The target is dihydroneopterin triphosphate diphosphatase from Pseudomonadota: MLVVVYSVTQEVLCLLRTDYPDFWQSVTGSLLEGERPQEAALRELYEETGLCEADGTLVDCQHSAYFAIYPQWLHRYAPGVTTNLEHVFCFVMRTPQHICISHEHTKYCWLPKEEAIRIMASPSNQSAIKNFVK

The starting antibody Fv, numbered sequentially along its heavy (H:) and light (L:) chains, is: VH: QVQLVQSGAEVKKPGSSVKVSCKASGGTSSFYPISWVRQAPGQGLEYLGYIYLNSGVANYNEKFKGRVTITADKSTSTAYMELSSLRSEDTAVYYCARTPPKYSGDDDEEEVWGQGTMVTVSS VL: DVVMTQSPLSLPVTLGQPASISCRSSQSLLHRNGITYLNWFQQRPGQSPRRLIYKVSNRDSGVPDRFSGSGSGTDFTLKISRVEAEDVGVYYCMQELDFPPTFGQGTKLEIK

This is the structural model for those sequences.
């Protein structure tokens, strides 16, 4: 799933991955066994950023898309899997805030919508920002 | 390297407005906003707001919201700060600065400041 | 807004002697991410401000090692181990925990 975190002034949270150079992204992660997409979105949001529902509002964008798994991460999926389904959520905050990144990321920043689109590595992440950041 | 050059000093009457420019030149990251800070004579520094040059997205210190307007001209890499309904307490040096994006974990980047623009408000 | 209070406001110092400037914030500057968002700026006479220290104790590039920052929570200190003539100016603490960033009143360092 994908959680696009943004403020009402259209500043988007961007996270730089530890495991690949220059790979900027929104909050991402897989569902745990028996977990609903909304539960996974809130869990990953908290794990990666320390943000929770006291800090903003989670919105289901009611959008899902398949993405191609990058070759360097294929080993994290079952044999023969080359695409995965991505559910899109938004987390809307009144203002940008400092966050608590996990070891999965080395840097974070808040950027205006168009700048965030430019730096995001994944086309599906870019499209989600373009279509759902209001 | 990055340089910020501001417009020249201005003398204004109370009730009027002033628009100060800040032109960025040299190698610049389009990620980094331009901040505006002022300093009244013999006094401390006061933050006004910031703008991203490419998108024109701006945010303001609530204290000045309604009187300050920060804009950008992407084609000339220039930020502008306009302050309206001027009063004598608005007499100050106005600085622009290129700073890391607000609320970012990337504070180790270079800050660059303009030379300052003196704005004097008197009758 | 977070209020930043400096002391002393005027600091005459003999060349070669240490100097110490205190800064207190109206609330803790420690974020739950473990980072404290307190900076120090120097403004030499007739010049623009220059950031010296970020996140309490990290010197910016080109800042001499005689400058050091310390503190936690609401109480912070900038120290100059041996004051040089070029250190004359006004020093400001500044918080970046909450928007808008806010500055202390400044401490004017002078050579006596």
């Amino acid at each position: 799933m994908l959680v696009v975190v943004y403020s009402v002034t259209q500043e988007v949270l961007c996270l730089l991955r530890t495991d690949y150079p220059d790979f900027w992204q929104s909050v991402t992660g897989s569902l745990l066994e028996g977990e609903r997409p909304q539960e996974a979105a809130l869990r990953e949001l908290y794990e990666e950023t320390g943000l929770c529902e006291a800090d903003g509002t989670l919105v289901d964008c009611q959008h899902s898309a398949y993405f191609a798994i990058y070759p360097q991460w294929l080993h994290r999926y079952a044999p023969g899997v080359t695409t995965n389904l991505e559910h899109v959520f938004c987390f809307v905050m009144r203002t940008p805030q400092h966050i608590c990144i996990s070891h999965e990321h080395t840097k974070y920043c808040w950027l205006p919508k168009e700048e965030a689109i430019r730096i995001m590595a994944s086309p599906s992440n870019q499209s989600a920002i373009k279509n759902f950041v209001k | 390297q990055v340089q910020l050059v501001q417009s020249g000093a201005e003398v204004k009457k109370p009730g009027s407005s002033v628009k100060v420019s800040c032109k960025a030149s040299g190698g610049t990251s389009s990620f980094y906003p331009i901040s505006w800070v002022r300093q009244a004579p013999g006094q401390g520094l006061e933050y006004l707001g910031y703008i991203y040059l490419n998108s024109g997205v701006a945010n303001y210190n609530e204290k000045f919201k309604g009187r300050v307007t920060i804009t950008a001209d992407k084609s000339t890499s220039t930020a502008y700060m306009e302050l309206s309904s001027l009063r004598s307490e608005d007499t100050a040096v106005y600085y622009c600065a290129r700073t890391p994006p607000k609320y970012s974990g990337d504070d180790d980047e270079e800050e660059v400041w303009g030379q300052g623009t003196m704005v004097t408000v008197s009758s | 807004d977070v209020v930043m209070t400096q002391s002393p406001l005027s600091l005459p110092v003999t060349l070669g002697q240490p100097a110490s400037i205190s800064c207190r914030s109206s609330q803790s500057l420690l974020h739950r991410n473990g980072i404290t968002y307190l900076n120090w700026f120097q403004q030499r006479p007739g010049q623009s401000p220059r950031r010296l220290i970020y996140k309490v104790s990290n010197r910016d590039s080109g800042v001499p090692d005689r400058f050091s920052g310390s503190g936690s929570g609401t109480d912070f200190t900038l120290k100059i181990s041996r004051v040089e003539a070029e250190d004359v100016g006004v020093y400001y603490c500044m918080q970046e925990l909450d928007f808008p960033p806010t500055f202390g009143q400044g401490t004017k360092l002078e050579i006596k």

Every structure here, and every gain, loss or tie in binding, is a computational estimate rather than a measurement.

## Mutant 1

Problem. In the starting design, our first parent, H:Tyr50 hydrogen-bonds to target Glu11, H:Tyr103 lies against target Pro96, Gln97 and His98, and L:Leu97 grazes that histidine. True or false: H:Y50F + H:Y103W + L:L97Y would favor binding.

Solution. False; predicted binding is about the same, so the parent stays. H:Trp103 additionally reaches target Trp110, while L:Tyr97 remains marginal. H:Phe50 lacks the hydroxyl that bonded to target Glu11, so gains and losses may cancel.

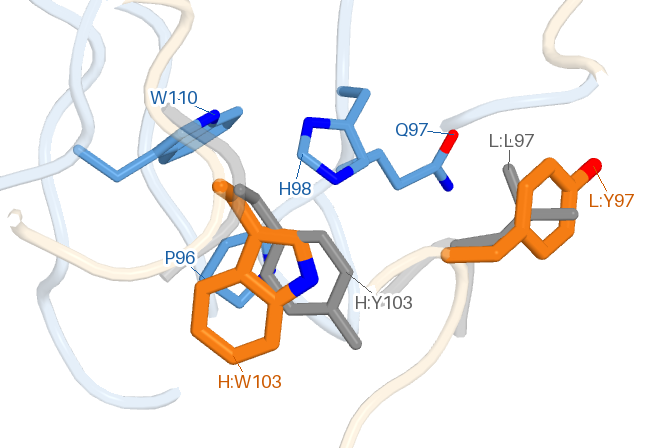
H:Y103W + L:L97Y near target Pro96, Gln97, His98 and Trp110, with old side chains gray, new ones orange and target residues blue. Dashes in these pictures mark polar contacts in a single prediction; the text goes by what most predictions agree on, which may be fewer bonds.

## Mutant 2

Problem. H:Ser30 skims target Glu115, H:Tyr52 bonds to the backbone of target Trp110, and both H:Tyr52 and H:Ser55 rest against target Pro112. Which direction does affinity move with H:S30V + H:Y52F + H:S55L?

Solution. Sharply downward, by prediction, and the mutant cannot be placed reliably on the target. Each replacement removes a hydroxyl, so lost polar interactions are a plausible cause, but none can be blamed individually.

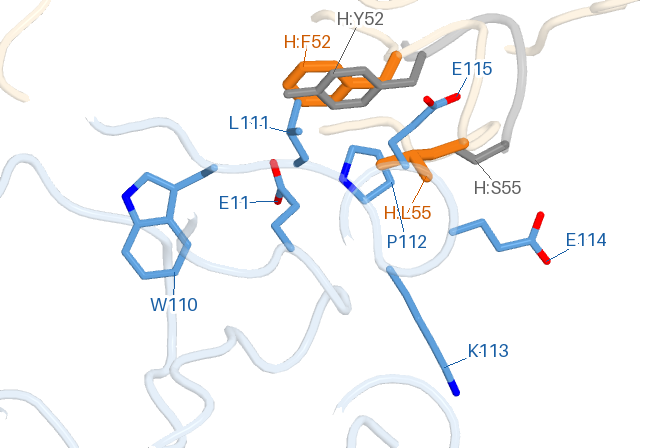
H:Y52F + H:S55L overlaid on the parent's pose, near target Glu11 and Trp110 through Glu115.

## Mutant 3

Problem. H:Ser104 touches target Cys109, H:Gly105 shares a backbone hydrogen bond with target Tyr108, and H:Glu109 has no lasting partner. Is complex formation favored or disfavored by H:S104V + H:G105P + H:E109D?

Solution. Neither; predicted formation is essentially unaffected, although the pose shifts. H:Pro105 has no amide hydrogen to donate and instead leans against target Tyr108, perhaps compensating for the lost bond. H:Val104 makes only glancing contact, and H:Asp109 stays unengaged.

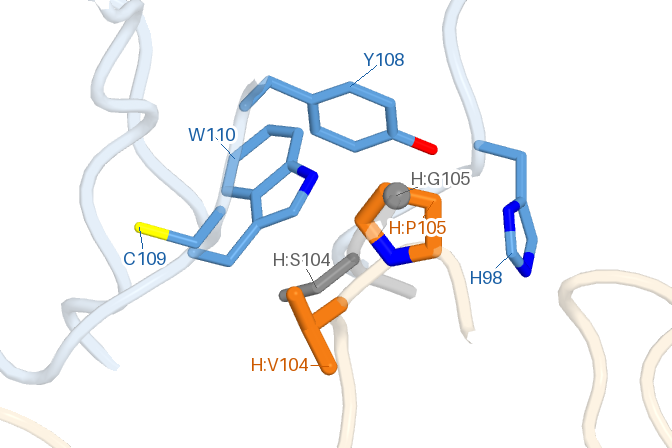
H:S104V + H:G105P near target His98, Tyr108, Cys109 and Trp110.

## Mutant 4

Problem. L:Tyr37 hydrogen-bonds to target His98 and Tyr108 and sits against the histidine. If we swap in L:Y37R, does the binder hold on any differently?

Solution. Not really; the modelled hold is much as before. The arginine finds no stable partner, while H:Tyr52 and H:Asn54 gain contacts with target Glu115 that may offset the loss.

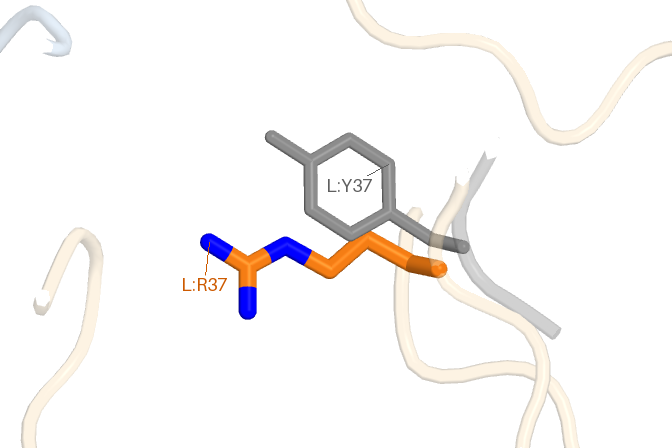
L:Y37R with the parent overlaid on the mutant's pose and no target residue near enough to draw.

## Mutant 5

Problem. H:Tyr52 bonds to the backbone of target Trp110 and, like H:Val57, touches target Pro112; L:Leu97 grazes target His98. Predict the direction in which H:Y52L + H:V57Y + L:L97S shifts affinity.

Solution. Downward; predicted affinity drops steeply, and no dependable pose emerges. Mutant 2 also replaces H:Tyr52, which suggests that this tyrosine helps seat the antibody, though neither mutant isolates it.

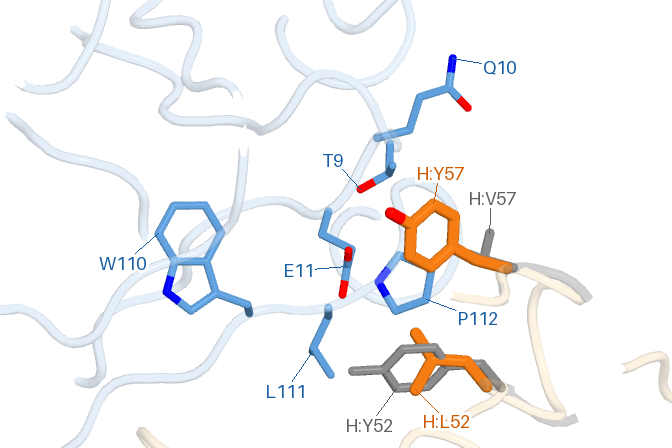
H:Y52L + H:V57Y overlaid on the parent's pose, near target Thr9 through Glu11 and Trp110 through Pro112.

## Mutant 6

Problem. H:Val57, in CDR-H2, rests against target Pro112. True or false: relative to the parent, H:V57Y alone would favor binding.

Solution. True; predicted binding improves greatly, and this mutant becomes the parent. H:Tyr57 spans target Pro112 and Glu114, while H:Ser55 leaves that proline to touch target Glu114 and hydrogen-bond to Glu115. The larger ring probably covers more surface and settles the loop against this acidic helix. Mutant 5 thus concealed a useful replacement.

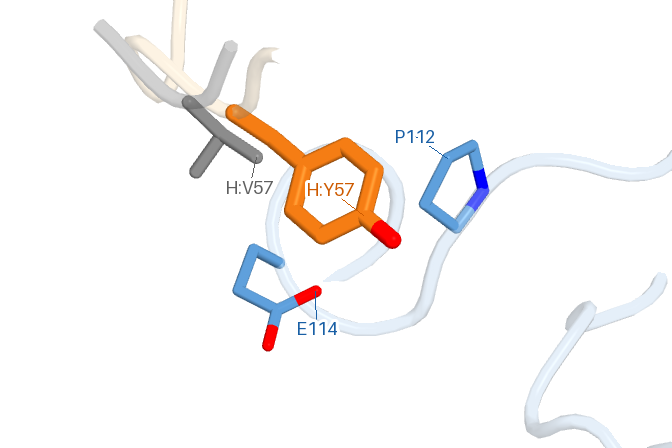
H:V57Y near target Pro112 and Glu114, with the earlier binder overlaid on the mutant's pose.

## Mutant 7

Problem. In the new parent, H:Ser104 brushes target Tyr108 and Cys109, L:Asn33 brushes target Thr95 through Gln97, and L:Ile35 has no regular partner. Which direction does affinity move with H:S104T + L:N33K + L:I35Y?

Solution. Far downward, by prediction. L:Tyr35 gains contact with target His98, while H:Thr104 and L:Lys33 touch only lightly. These contacts do not explain the drop.

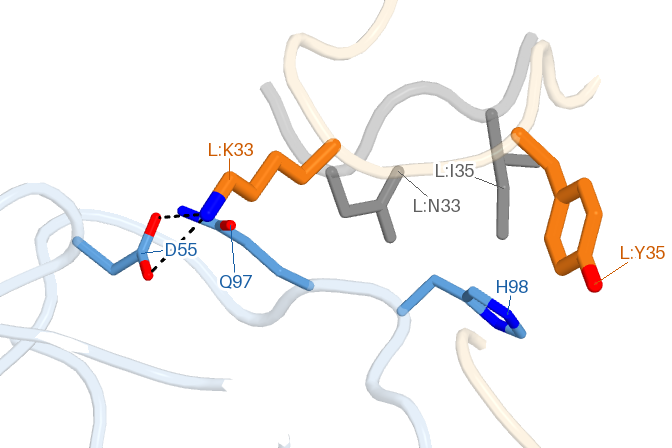
L:N33K + L:I35Y near target Asp55, Gln97 and His98, with the parent overlaid on the mutant's pose.

## Mutant 8

Problem. H:Phe31, in CDR-H1, nestles against target Trp24, Cys109, Leu111 and Glu115. Is complex formation favored or disfavored by H:F31I?

Solution. Neither; computed binding hardly changes, and the parent stays. Isoleucine keeps the nonpolar partners and trades target Glu115 for Ile119, while H:Gly105 loses its backbone bond. This greasy patch apparently does not require an aromatic ring.

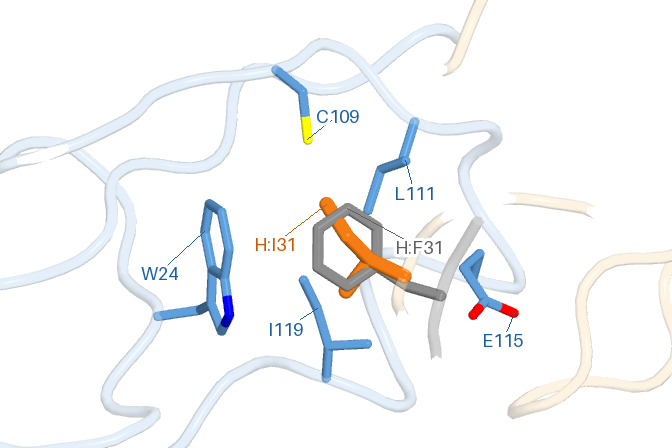
H:F31I near target Trp24, Cys109, Leu111, Glu115 and Ile119.

## Mutant 9

Problem. L:Phe99, in CDR-L3, makes no persistent contact with the target. If we swap in L:F99Y, does the binder hold on any differently?

Solution. Not really; the predicted hold is about the same. Tyrosine is equally unengaged, so its added hydroxyl presumably finds nothing on the target to bond with.

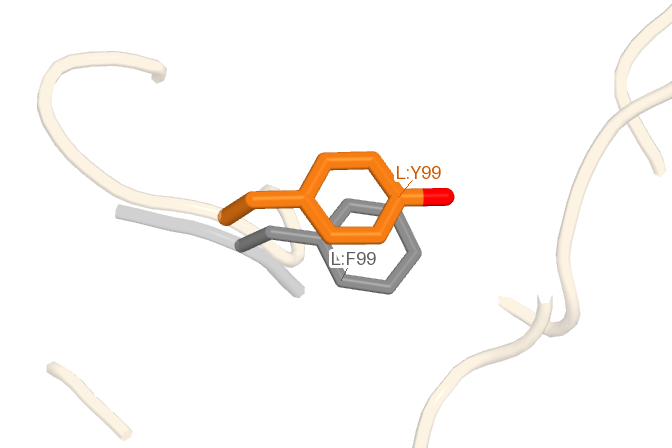
L:F99Y with the parent overlaid on the mutant's pose and no target residue near enough to draw.

## Mutant 10

Problem. H:Phe31 still lies against target Trp24, Cys109, Leu111 and Glu115. Predict the direction in which H:F31S shifts affinity.

Solution. Downward; affinity is expected to drop. Serine retains only target Glu115. Since isoleucine is tolerated here, the likely problem is that a small polar side chain leaves the hydrophobic patch uncovered.

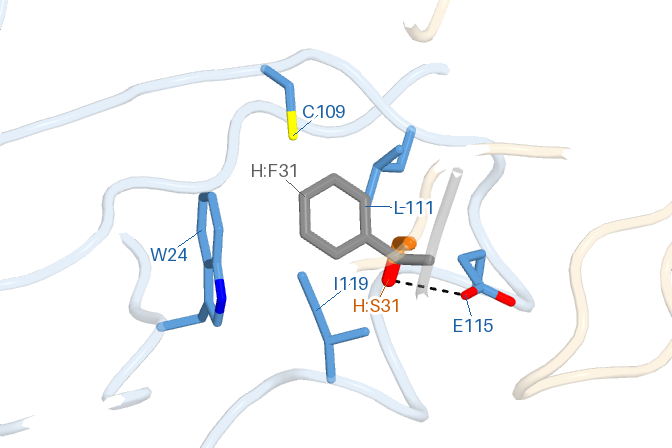
H:F31S near target Trp24, Cys109, Leu111, Glu115 and Ile119.

## Mutant 11

Problem. H:Leu53 skims target Glu115, and H:Asn54 hydrogen-bonds to it. L:Arg32 touches target Thr95, close to the like-charged target Arg94. True or false: H:L53P + H:N54D + L:R32Y would favor binding.

Solution. False; it is predicted to disfavor binding. L:Tyr32 hydrogen-bonds to target Arg94, but H:Pro53 loses contact and H:Asp54 puts a negative charge beside target Glu115. That repulsion, or proline's constraint on the loop, may outweigh the new bond.

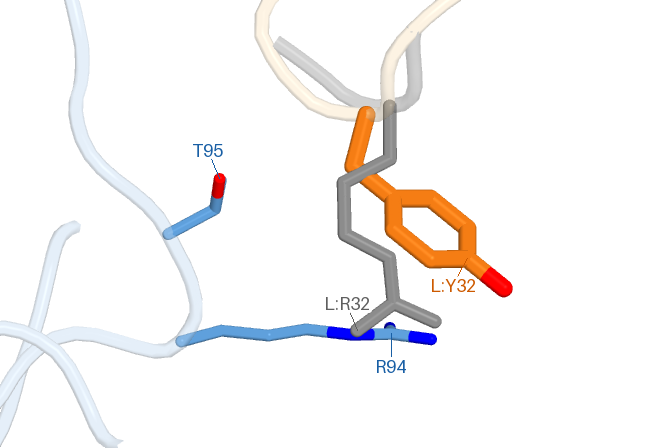
L:R32Y near target Arg94 and Thr95.

## Mutant 12

Problem. H:Ser55 fits against target Glu114 and Glu115, bonding to the latter through both backbone and side chain. Which direction does affinity move with H:S55N?

Solution. Steeply downward in the prediction, with no trustworthy pose to inspect. Asparagine is polar too, so the site probably needs serine's small size and hydroxyl placement. The leucine in mutant 2 fits that reading.

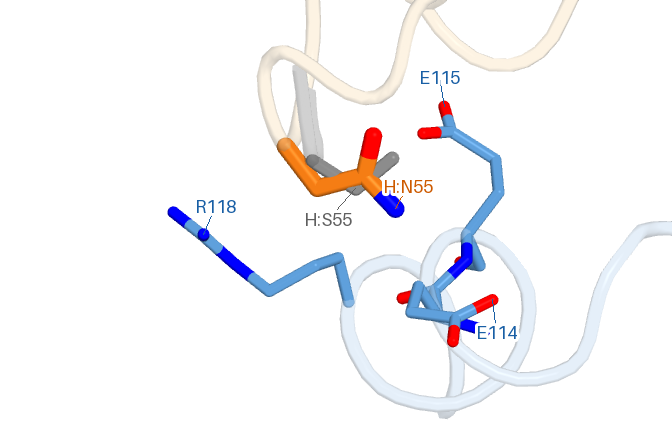
H:S55N overlaid on the parent's pose, near target Glu114, Glu115 and Arg118.

## Mutant 13

Problem. H:Asp107, in CDR-H3, only just reaches target Thr106. Is complex formation favored or disfavored by H:D107L?

Solution. Neither; predicted formation is about the same. Leucine settles against target Lys107 and Cys109, but the added contact apparently contributes little, and the parent stays.

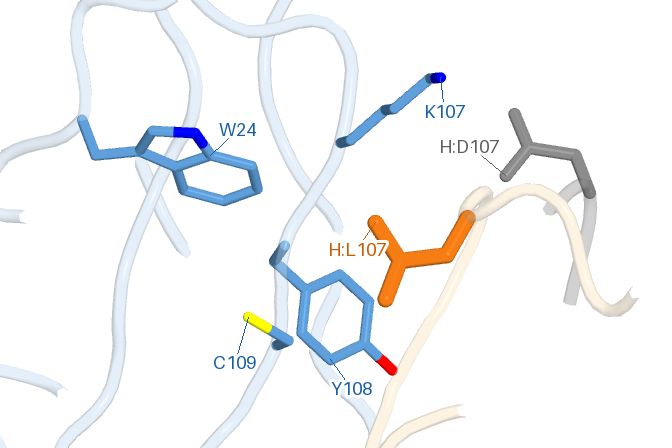
H:D107L near target Trp24, Lys107, Tyr108 and Cys109, with the parent overlaid on the mutant's pose.

## Mutant 14

Problem. H:Phe31 meets target Trp24, Cys109, Leu111 and Glu115, whereas H:Lys102 and L:Phe99 lack lasting target partners. If we swap in H:F31I + H:K102W + L:F99Y, does the binder hold on any differently?

Solution. Yes, it is predicted to hold on better, and it becomes the parent. H:Ile31 touches only target Leu111, H:Trp102 grazes target Trp110, and L:Tyr99 stays unengaged, so the contacts do not explain the gain. The other replacements are neutral alone, which points toward H:K102W, though it may depend on their company.

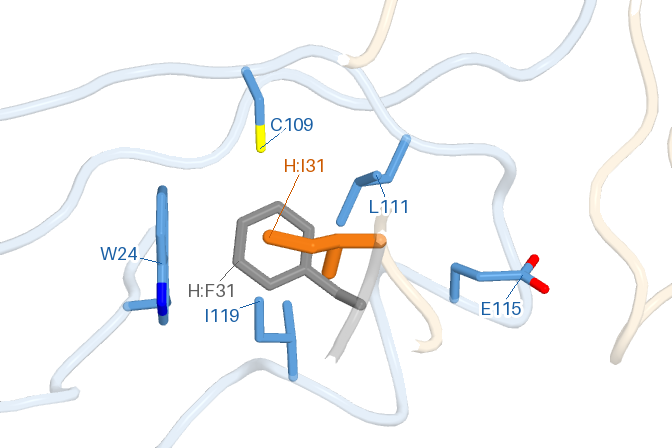
H:F31I near target Trp24, Cys109, Leu111, Glu115 and Ile119.

## Mutant 15

Problem. H:Pro101, in CDR-H3, presses against target Cys109 and Leu111. Predict the direction in which H:P101F shifts affinity.

Solution. Downward; computed affinity falls. Phenylalanine keeps neither contact, and H:Ser55, H:Tyr57 and H:Ser104 also lose interactions. The compact, rigid proline probably shapes the loop to fit this strand in a way a larger hydrophobic residue cannot.

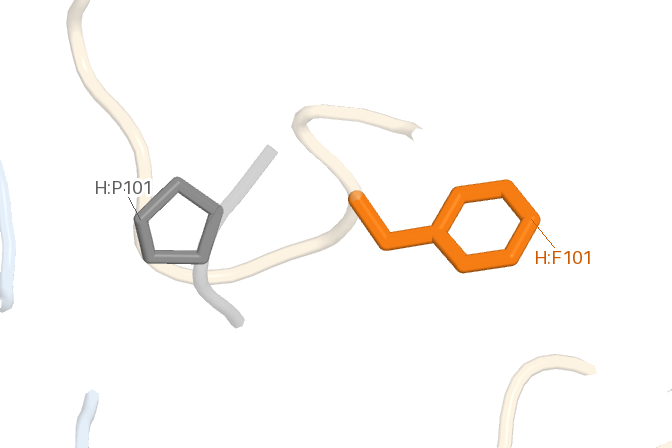
H:P101F with the parent overlaid on the mutant's pose and no target residue near enough to draw.

## Mutant 16

Problem. H:Ile31 touches target Leu111, H:Tyr50 hydrogen-bonds to target Glu11, and H:Ser104 meets target Cys109. True or false: H:I31L + H:Y50R + H:S104N would favor binding.

Solution. False; predicted binding weakens. H:Leu31 adds target Ile119, H:Arg50 forms a salt bridge with target Glu11, and H:Asn104 keeps its neighbor. However, H:Tyr57 loses its bond to target Glu11, and L:Tyr37 its bond to target Tyr108. Arginine may compete for the glutamate, but its effect is not isolated.

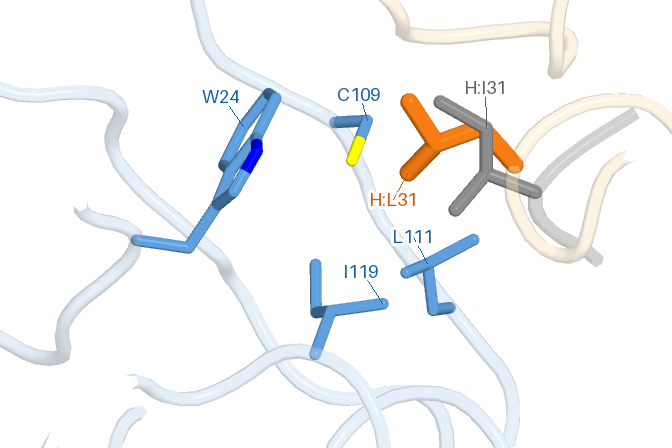
H:I31L near target Trp24, Cys109, Leu111 and Ile119.

## What the target wants

The best design is mutant 14, which carries H:F31I + H:V57Y + H:K102W + L:F99Y and is predicted to bind far better than the start, with a confidently modelled interface: VH: QVQLVQSGAEVKKPGSSVKVSCKASGGTSSIYPISWVRQAPGQGLEYLGYIYLNSGYANYNEKFKGRVTITADKSTSTAYMELSSLRSEDTAVYYCARTPPWYSGDDDEEEVWGQGTMVTVSS VL: DVVMTQSPLSLPVTLGQPASISCRSSQSLLHRNGITYLNWFQQRPGQSPRRLIYKVSNRDSGVPDRFSGSGSGTDFTLKISRVEAEDVGVYYCMQELDYPPTFGQGTKLEIK

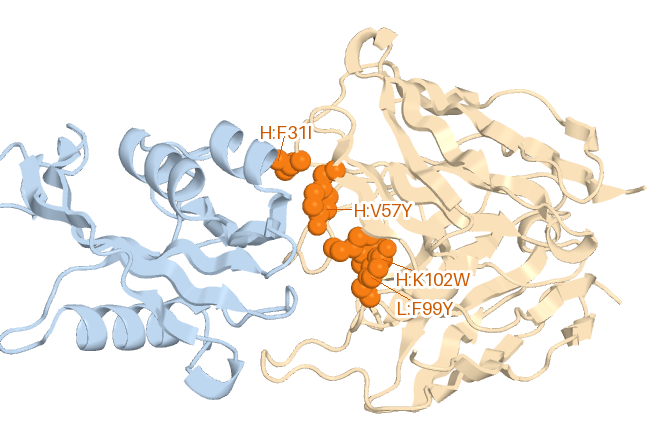
The final complex, with the target pale blue, the binder pale orange and side chains that differ from the start as orange spheres.

The predictions favor a closely fitted CDR-H2. Tyrosine at H:57 gives the clearest gain; in the final model it lies against target Pro112 and bonds to target Glu11 and the Thr9 backbone. H:55 is best left as a small serine that bonds to target Glu115. H:Tyr52, against target Leu111, Pro112 and Glu115, also looks worth keeping, on less direct evidence.

Around target Cys109 and Leu111, the predictions favor nonpolar cover, with phenylalanine or isoleucine at H:31 and proline at H:101. Tryptophan at H:102 belongs to a favorable combination, for unclear reasons. H:Tyr103, L:His31, L:Tyr37 and L:Glu96 surround target His98, although both tyrosines can be replaced in the mutants tried without a clear predicted cost.

The predictions argue against enlarging H:55 or H:101, putting a small polar residue at H:31 and, more tentatively, placing an acid beside target Glu115. They also caution against adding a salt bridge or a larger ring at the expense of contacts already in place.